Engineer: The target is an R3H domain-containing protein from Candidatus Woykebacteria.

Target sequence: MAAEKPNEKIEKEAQDLIAELIKMLGIEAKAQVTVSSELIKIDIDGQDLGLLIGRRGENIESLQLLLGLILNKKLSGDTWQPVLIDVGGWRKAQEESLRSLVERQVAKLSAGRGWVELPPMPPAQRRVVHVLVSEHKGLESESTGEEPNRFVVIKSVGKG

Starting nanobody, numbered sequentially along the chain: QVQLQESGGGSVQAGGSLKLSCAASGRTFSNYQMGWFRQAPGQDREFVATISSRGVTLYADSVKGRFTISRDNAKNTGYLQMNSLKPEDTAVYYCAANTISGLLNPEDYEYWGQGTQVTVSS

Structure prediction before any mutation:
């Protein structure tokens, strides 16, 4: 009930910190911070958020750890409050990027190619590609190669 | 520029085996898709097998299970292992290369070898 002072202070500290980061990165985004007794949640929404996310979310994970260290150093409590960053639409943006890639490669098949090879990518991304290819009539896909160079091959089933 | 030279052709009895080689010189072979085509007298050149620069293979239905394409990028050489040969496999076999993956038609391949004769007797 008197939590407005401690939680409100840490909300302001977190808001200022993430806003400065967004400015330094030169991206158009807004952040909303929510502090509970369990965690500090930072919701980021905007345009061109790929730099915040990084490949496979590695930048977000590092940012969560770093902001957690900074913000918890400013707390006077005994309990660590983890930071959770949720970048709106990052999974959707990743899927849209993979969909664009699949569509460009599939178009090459209809130009008389028997198959196309996508760049190497992690298993989670390859699964998304397989689902996307399954949406196309007359195509099949297969993962091949060894990690970290494993990639998807897309080919026509009814080649003439 | 890539120059291709086939070897390993010859005569064999039906049911026998041959291994063709395609030696590449000039530029680095590892960036090229390599294919094998064959041409019997009076016929058009037909696709046999291909292997991409990253090792993806595709075979004509008539040779699946009998032929195996491979490559050794350190030696700039491609191979076609031909097992269970039949008289209808008799043809001049050509090695071909191109930098673009996935091409199946002979007219799309930029570089060609001279060909090697394979003859399979009854």

Analyst: All structures and binding changes here are computed predictions, not measurements.

Engineer: What is the expected effect of changing the binder's leucine 58 to phenylalanine, isoleucine 100 to glutamate and leucine 103 to histidine?

Analyst: It is expected to enhance binding, and this mutant becomes the baseline. In CDR3, Ile100 only grazes the target's Arg113 and Leu103 has no lasting contact. Now Glu100 forms a salt bridge with that arginine, while His103 hydrogen-bonds to it and lies against it. In CDR2, Phe58 keeps leucine's contact with target Trp115 but loses Lys159. Polar partners plausibly suit the charged arginine, though the substitutions share the credit.

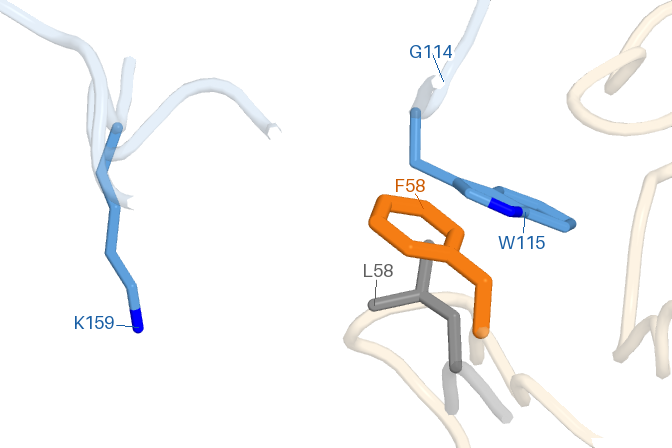
Leucine 58 to phenylalanine, with the old side chain gray, the new one orange, and target Gly114, Trp115 and Lys159 blue. In every panel, a dashed line is a polar contact in that particular model; only those that persist from model to model count as bonds in the text.

Engineer: For tighter binding, is a mutant with glutamine 33 to aspartate and threonine 50 to valine worth synthesizing?

Analyst: Likely so: predicted binding improves greatly, and both are carried forward. Position 33 in CDR1 and position 50 in CDR2 touch target Trp115 before and after. Valine replaces threonine's hydroxyl with a methyl, which may suit the indole ring. Elsewhere, binder Glu100 gains packing against Arg113 and Val56 loses it against Trp115. These small changes don't explain so large a gain.

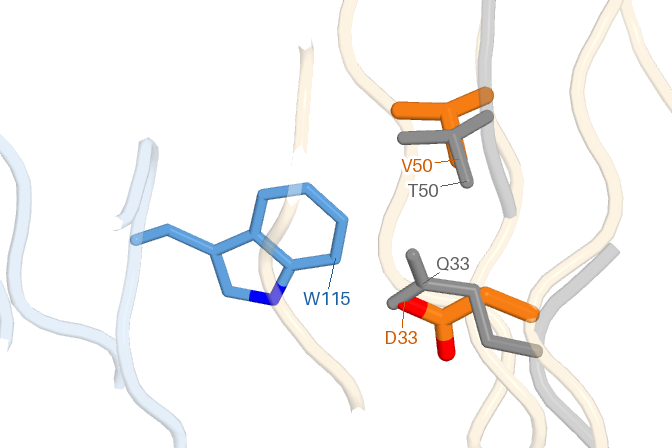
Glutamine 33 to aspartate and threonine 50 to valine, beside target Trp115.

Engineer: True or false: serine 52 to threonine, arginine 54 to lysine and phenylalanine 58 to tryptophan make a weaker binder.

Analyst: True, it is predicted to be much weaker, so the baseline stays. There, Ser52 hydrogen-bonds to target Glu117, while Arg54 forms a salt bridge with Glu117, bonds to Leu118's backbone and touches Phe151. Lysine keeps the charge but lacks arginine's flat, multiply bonding tip, and the other substitutions add bulk. The mutant has no reliable pose to test either explanation.

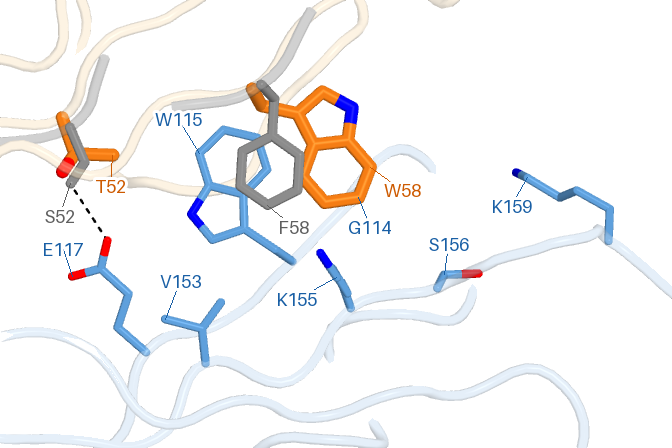
Phenylalanine 58 to tryptophan and serine 52 to threonine, near target Trp115, Glu117 and Lys155.

Engineer: Would arginine 54 to phenylalanine and phenylalanine 58 to tyrosine strengthen the grip?

Analyst: No, the modelled grip weakens sharply. Phenylalanine cannot reproduce Arg54's salt bridge or side-chain hydrogen bond. Tyrosine adds a hydroxyl to a ring that rests against target Trp115, Lys155 and Gly160. The mutant's placement is uncertain, so the lost charge is only a suspect.

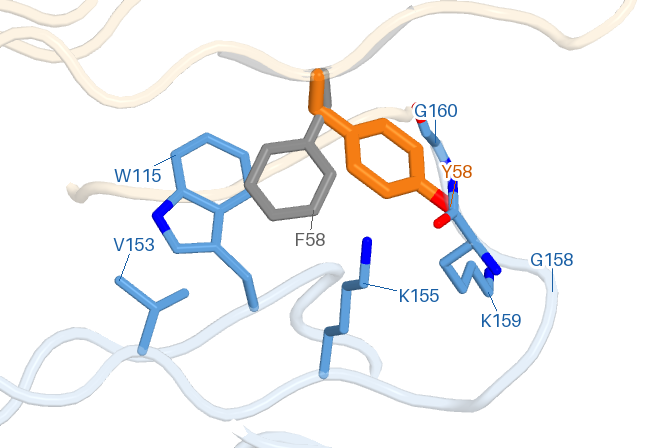
Phenylalanine 58 to tyrosine, overlaid on the baseline pose near target Trp115, Lys155 and Gly160.

Engineer: Will glycine 102 to threonine and leucine 104 to phenylalanine let the binder engage more strongly?

Analyst: No, far less strongly in the prediction. Thr102 keeps glycine's backbone bond to target Gly114 and adds packing and a hydrogen bond with Trp115. Phe104 touches both residues, as leucine does. However, binder Asp33, Phe58 and Glu100 lose packing against Trp115, Gly160 and Arg113, respectively. Extra bulk in CDR3 may buy local contacts at the expense of the wider fit.

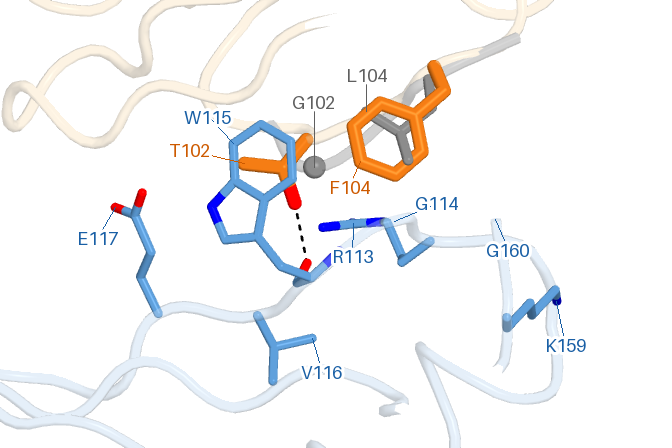
Leucine 104 to phenylalanine and glycine 102 to threonine, near target Arg113, Gly114 and Trp115.

Engineer: How does binding shift, if at all, with asparagine 98 to isoleucine, leucine 104 to isoleucine and asparagine 105 to glycine?

Analyst: Predicted binding shifts upward, making this the baseline. Positions 98 and 105 have no persistent target contact before or after. Ile104 keeps target Gly114 but gives up Trp115, as Asp33 also does. Meanwhile, binder Ser52 and Val56 gain packing against Trp115, and Phe58 against Gly114. The altered CDR3 may let CDR2 settle better, but no substitution is isolated.

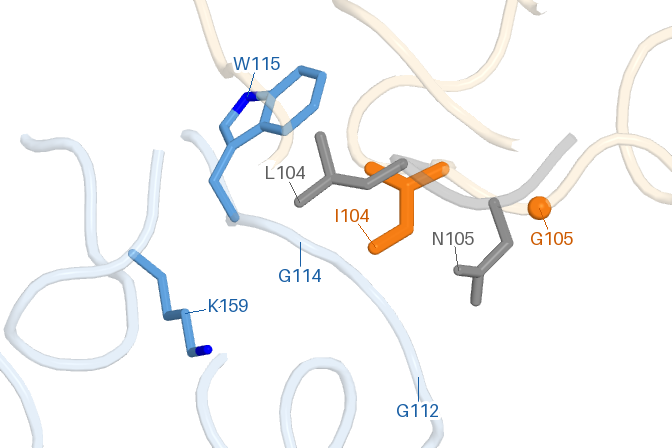
Leucine 104 to isoleucine and asparagine 105 to glycine, near target Gly112, Gly114 and Trp115.

Engineer: What should I expect from threonine 99 to aspartate, histidine 103 to leucine and isoleucine 104 to leucine?

Analyst: They are expected to diminish binding, so the baseline holds. Leu103 still lies against target Arg113 but cannot make histidine's hydrogen bond. Leu104 regains Trp115, and position 99 has no stable contact either way. The missing bond is a plausible cause.

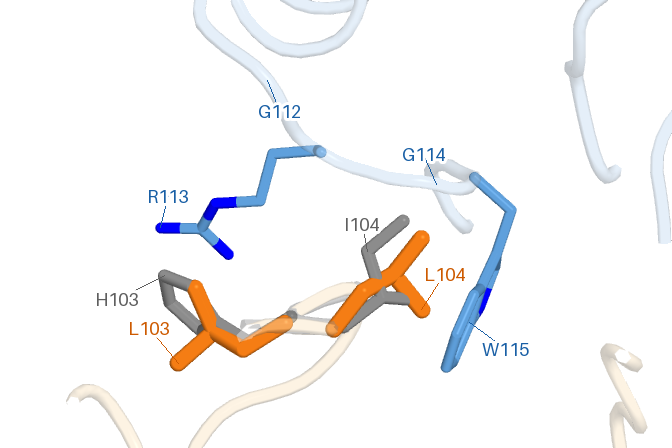
Isoleucine 104 to leucine and histidine 103 to leucine, near target Arg113, Gly114 and Trp115.

Engineer: Is valine 56 to glutamate with tyrosine 59 to aspartate worth making?

Analyst: No, it is predicted to bind far worse, with no dependable pose. Val56 sits among target Trp115, Glu117, Phe151 and Val153, so glutamate would bring a negative charge into a largely hydrophobic patch beside another carboxylate. Tyr59 rests against target Gly160 and shares a backbone hydrogen bond with it, an arrangement that losing the ring could disturb.

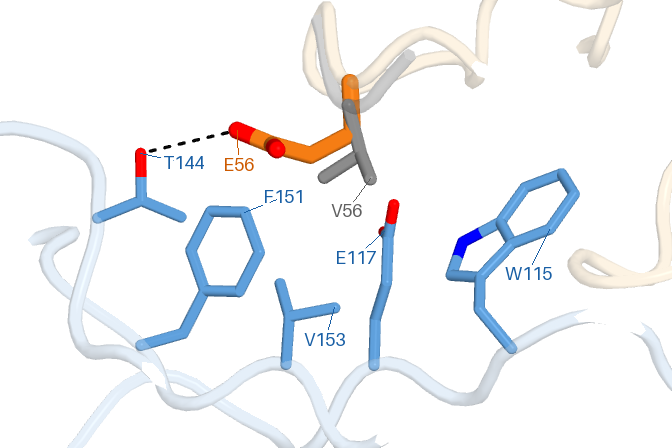
Valine 56 to glutamate, among target Trp115, Glu117, Phe151 and Val153.

Engineer: True or false: threonine 57 to asparagine, phenylalanine 58 to leucine and glycine 102 to tryptophan weaken binding.

Analyst: True, computed binding falls steeply. Thr57 only brushes target Gly160, but Phe58 spans Gly114, Trp115, Lys159 and Gly160, and leucine offers less surface. Tryptophan may also crowd the spot where binder Gly102 meets the target backbone. Both ideas are inferences, since the new contacts are unresolved.

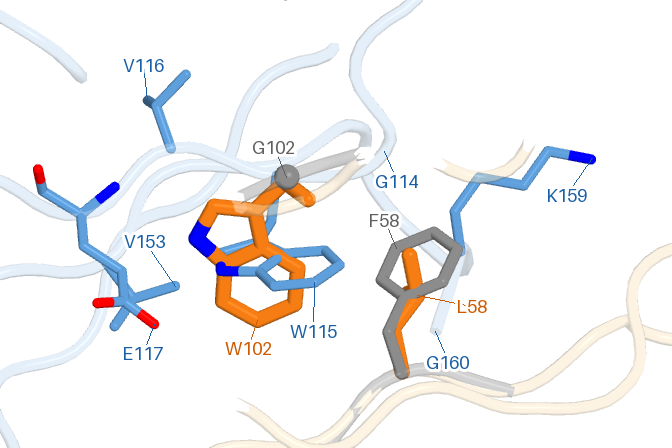
Phenylalanine 58 to leucine and glycine 102 to tryptophan, overlaid on the baseline pose near target Gly114, Trp115 and Gly160.

Engineer: Would phenylalanine 58 to leucine, tyrosine 59 to glycine and serine 101 to arginine tighten the hold?

Analyst: No, the predicted hold is much looser. Arg101 keeps serine's backbone bond to target Arg113, adding packing against Trp115 and Glu117 and a salt bridge with the latter. But Leu58 loses Trp115 and Lys159, and Gly59 loses the backbone bond to Gly160, scarcely reaching it. In the binder's framework, Asp61 loses its salt bridge with Lys159 and Lys64 its contact with Gly160. The gains apparently cannot offset these losses around the target's C-terminal end.

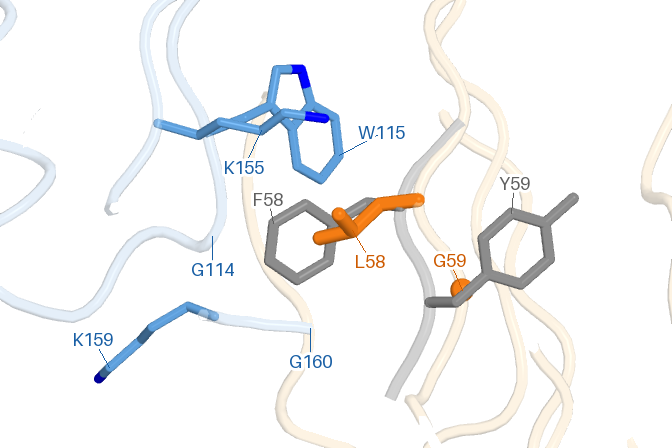
Phenylalanine 58 to leucine and tyrosine 59 to glycine, near target Trp115, Lys159 and Gly160.

Engineer: Will serine 52 to asparagine, phenylalanine 58 to leucine and histidine 103 to leucine give stronger engagement?

Analyst: No, modelled engagement is far weaker, and no clear pose emerges. Ser52 fits against target Trp115 while bonding to Glu117, and asparagine may be too long to do both. The leucines remove an aromatic ring beside Trp115 and a hydrogen-bonding partner for Arg113, so both binder loops could suffer.

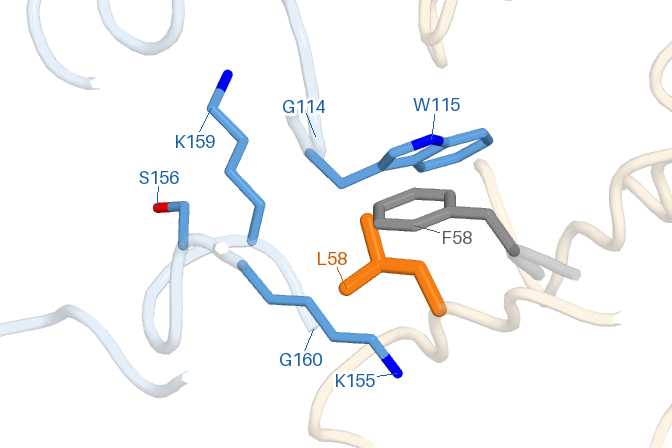
Phenylalanine 58 to leucine, near target Gly114, Trp115, Lys159 and Gly160.

Engineer: Which way, if any, does binding move with aspartate 33 to alanine, glutamate 100 to proline and histidine 103 to leucine?

Analyst: Sharply downward, by prediction. Asp33 has only a marginal contact with target Trp115, whereas Glu100 and His103 both hold Arg113. Proline and leucine can supply neither the salt bridge nor the side-chain hydrogen bond, and proline also restricts the backbone. That may explain the drop, though the mutant cannot be placed reliably.

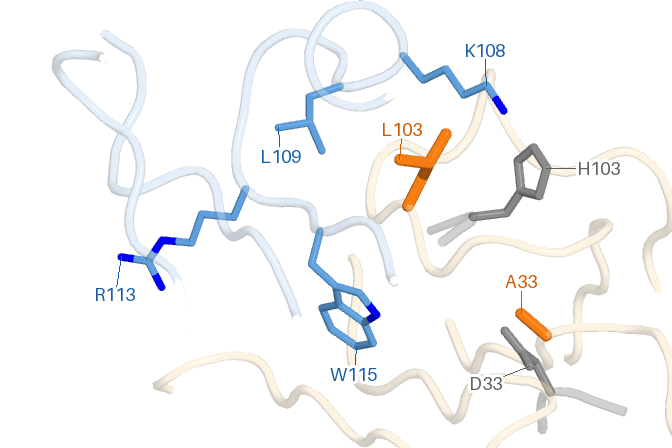
Histidine 103 to leucine and aspartate 33 to alanine, with target Arg113 and Trp115.

Engineer: Does serine 52 to asparagine with phenylalanine 58 to leucine and isoleucine 104 to threonine merit synthesis?

Analyst: No, expected binding is much poorer, and the pose is uncertain. Threonine puts a hydroxyl where Ile104 offers hydrocarbon to target Gly114. His103 is retained this time, which casts suspicion on the repeated substitutions at 52 and 58 without clearing Thr104.

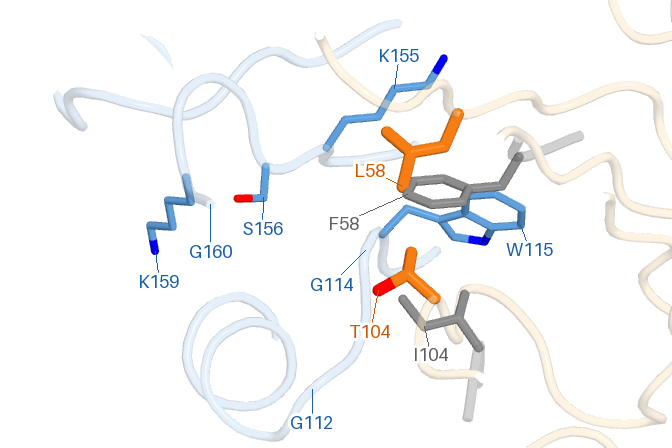
Phenylalanine 58 to leucine and isoleucine 104 to threonine, near target Gly114, Trp115 and Lys159.

Engineer: What effect is expected from phenylalanine 58 to isoleucine, glycine 102 to phenylalanine and histidine 103 to tryptophan?

Analyst: They are expected to diminish binding greatly. Isoleucine replaces the flat ring against target Trp115 with a branched chain. Two large aromatics arrive where Gly102 and His103 hydrogen-bond to target Gly114 and Arg113. Crowding is plausible, but there is no trustworthy structure to show it.

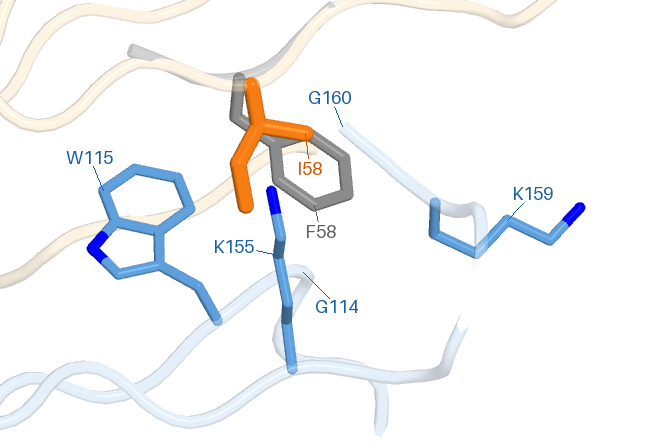
Phenylalanine 58 to isoleucine, overlaid on the baseline pose near target Gly114, Trp115 and Lys159.

Engineer: True or false: valine 56 to leucine, phenylalanine 58 to lysine and glycine 102 to tyrosine lower affinity.

Analyst: True, predicted affinity is far lower, with no settled pose. Leucine may overfill valine's place by target Phe151 and Val153, lysine would put positive charge near target Lys159, and tyrosine may obstruct the backbone pairing with Gly114. Their effects cannot be separated.

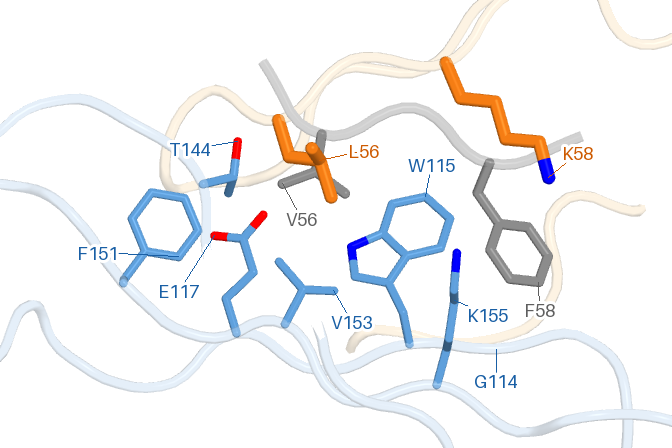
Valine 56 to leucine and phenylalanine 58 to lysine, near target Trp115, Phe151, Val153 and Lys155.

Engineer: Which design is best overall?

Analyst: The sixth mutant, predicted to bind far better than the start. It accumulates Asp33, Val50, Phe58, Ile98, Glu100, His103, Ile104 and Gly105.

Its sequence: QVQLQESGGGSVQAGGSLKLSCAASGRTFSNYDMGWFRQAPGQDREFVAVISSRGVTFYADSVKGRFTISRDNAKNTGYLQMNSLKPEDTAVYYCAAITESGHIGPEDYEYWGQGTQVTVSS

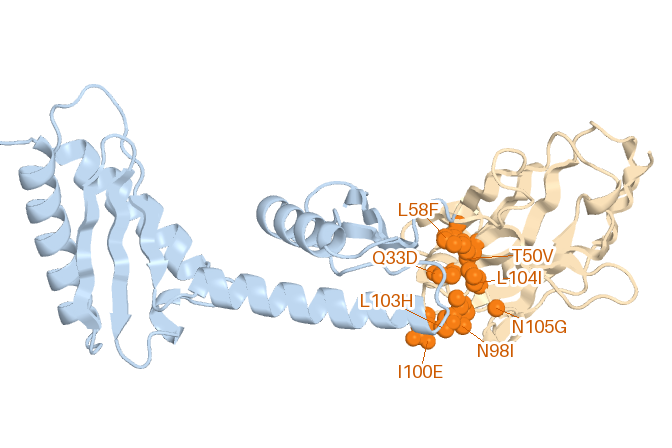
The final complex, with the target pale blue, the binder pale orange, and side chains that differ from the start as orange spheres.

Engineer: What does this target want from a binder?

Analyst: The predictions favor nonpolar cover for target Trp115: compact valines at binder positions 50 and 56, and phenylalanine at 58. The neighbouring charges take polar partners, with binder Glu100 and His103 holding Arg113, and Ser52 and Arg54 holding Glu117. Binder Ser101 and Gly102 bond through their backbones to Arg113 and Gly114, with Ile104 alongside, while Tyr59, Asp61 and Lys64 engage the target's Gly158 to Gly160.

They disfavor bulk at binder position 102, charge at 56, replacing Phe58 or Tyr59, and removing the partners of the target's Arg113 and Glu117. Every mutant combines substitutions, so these preferences for individual positions remain inferences.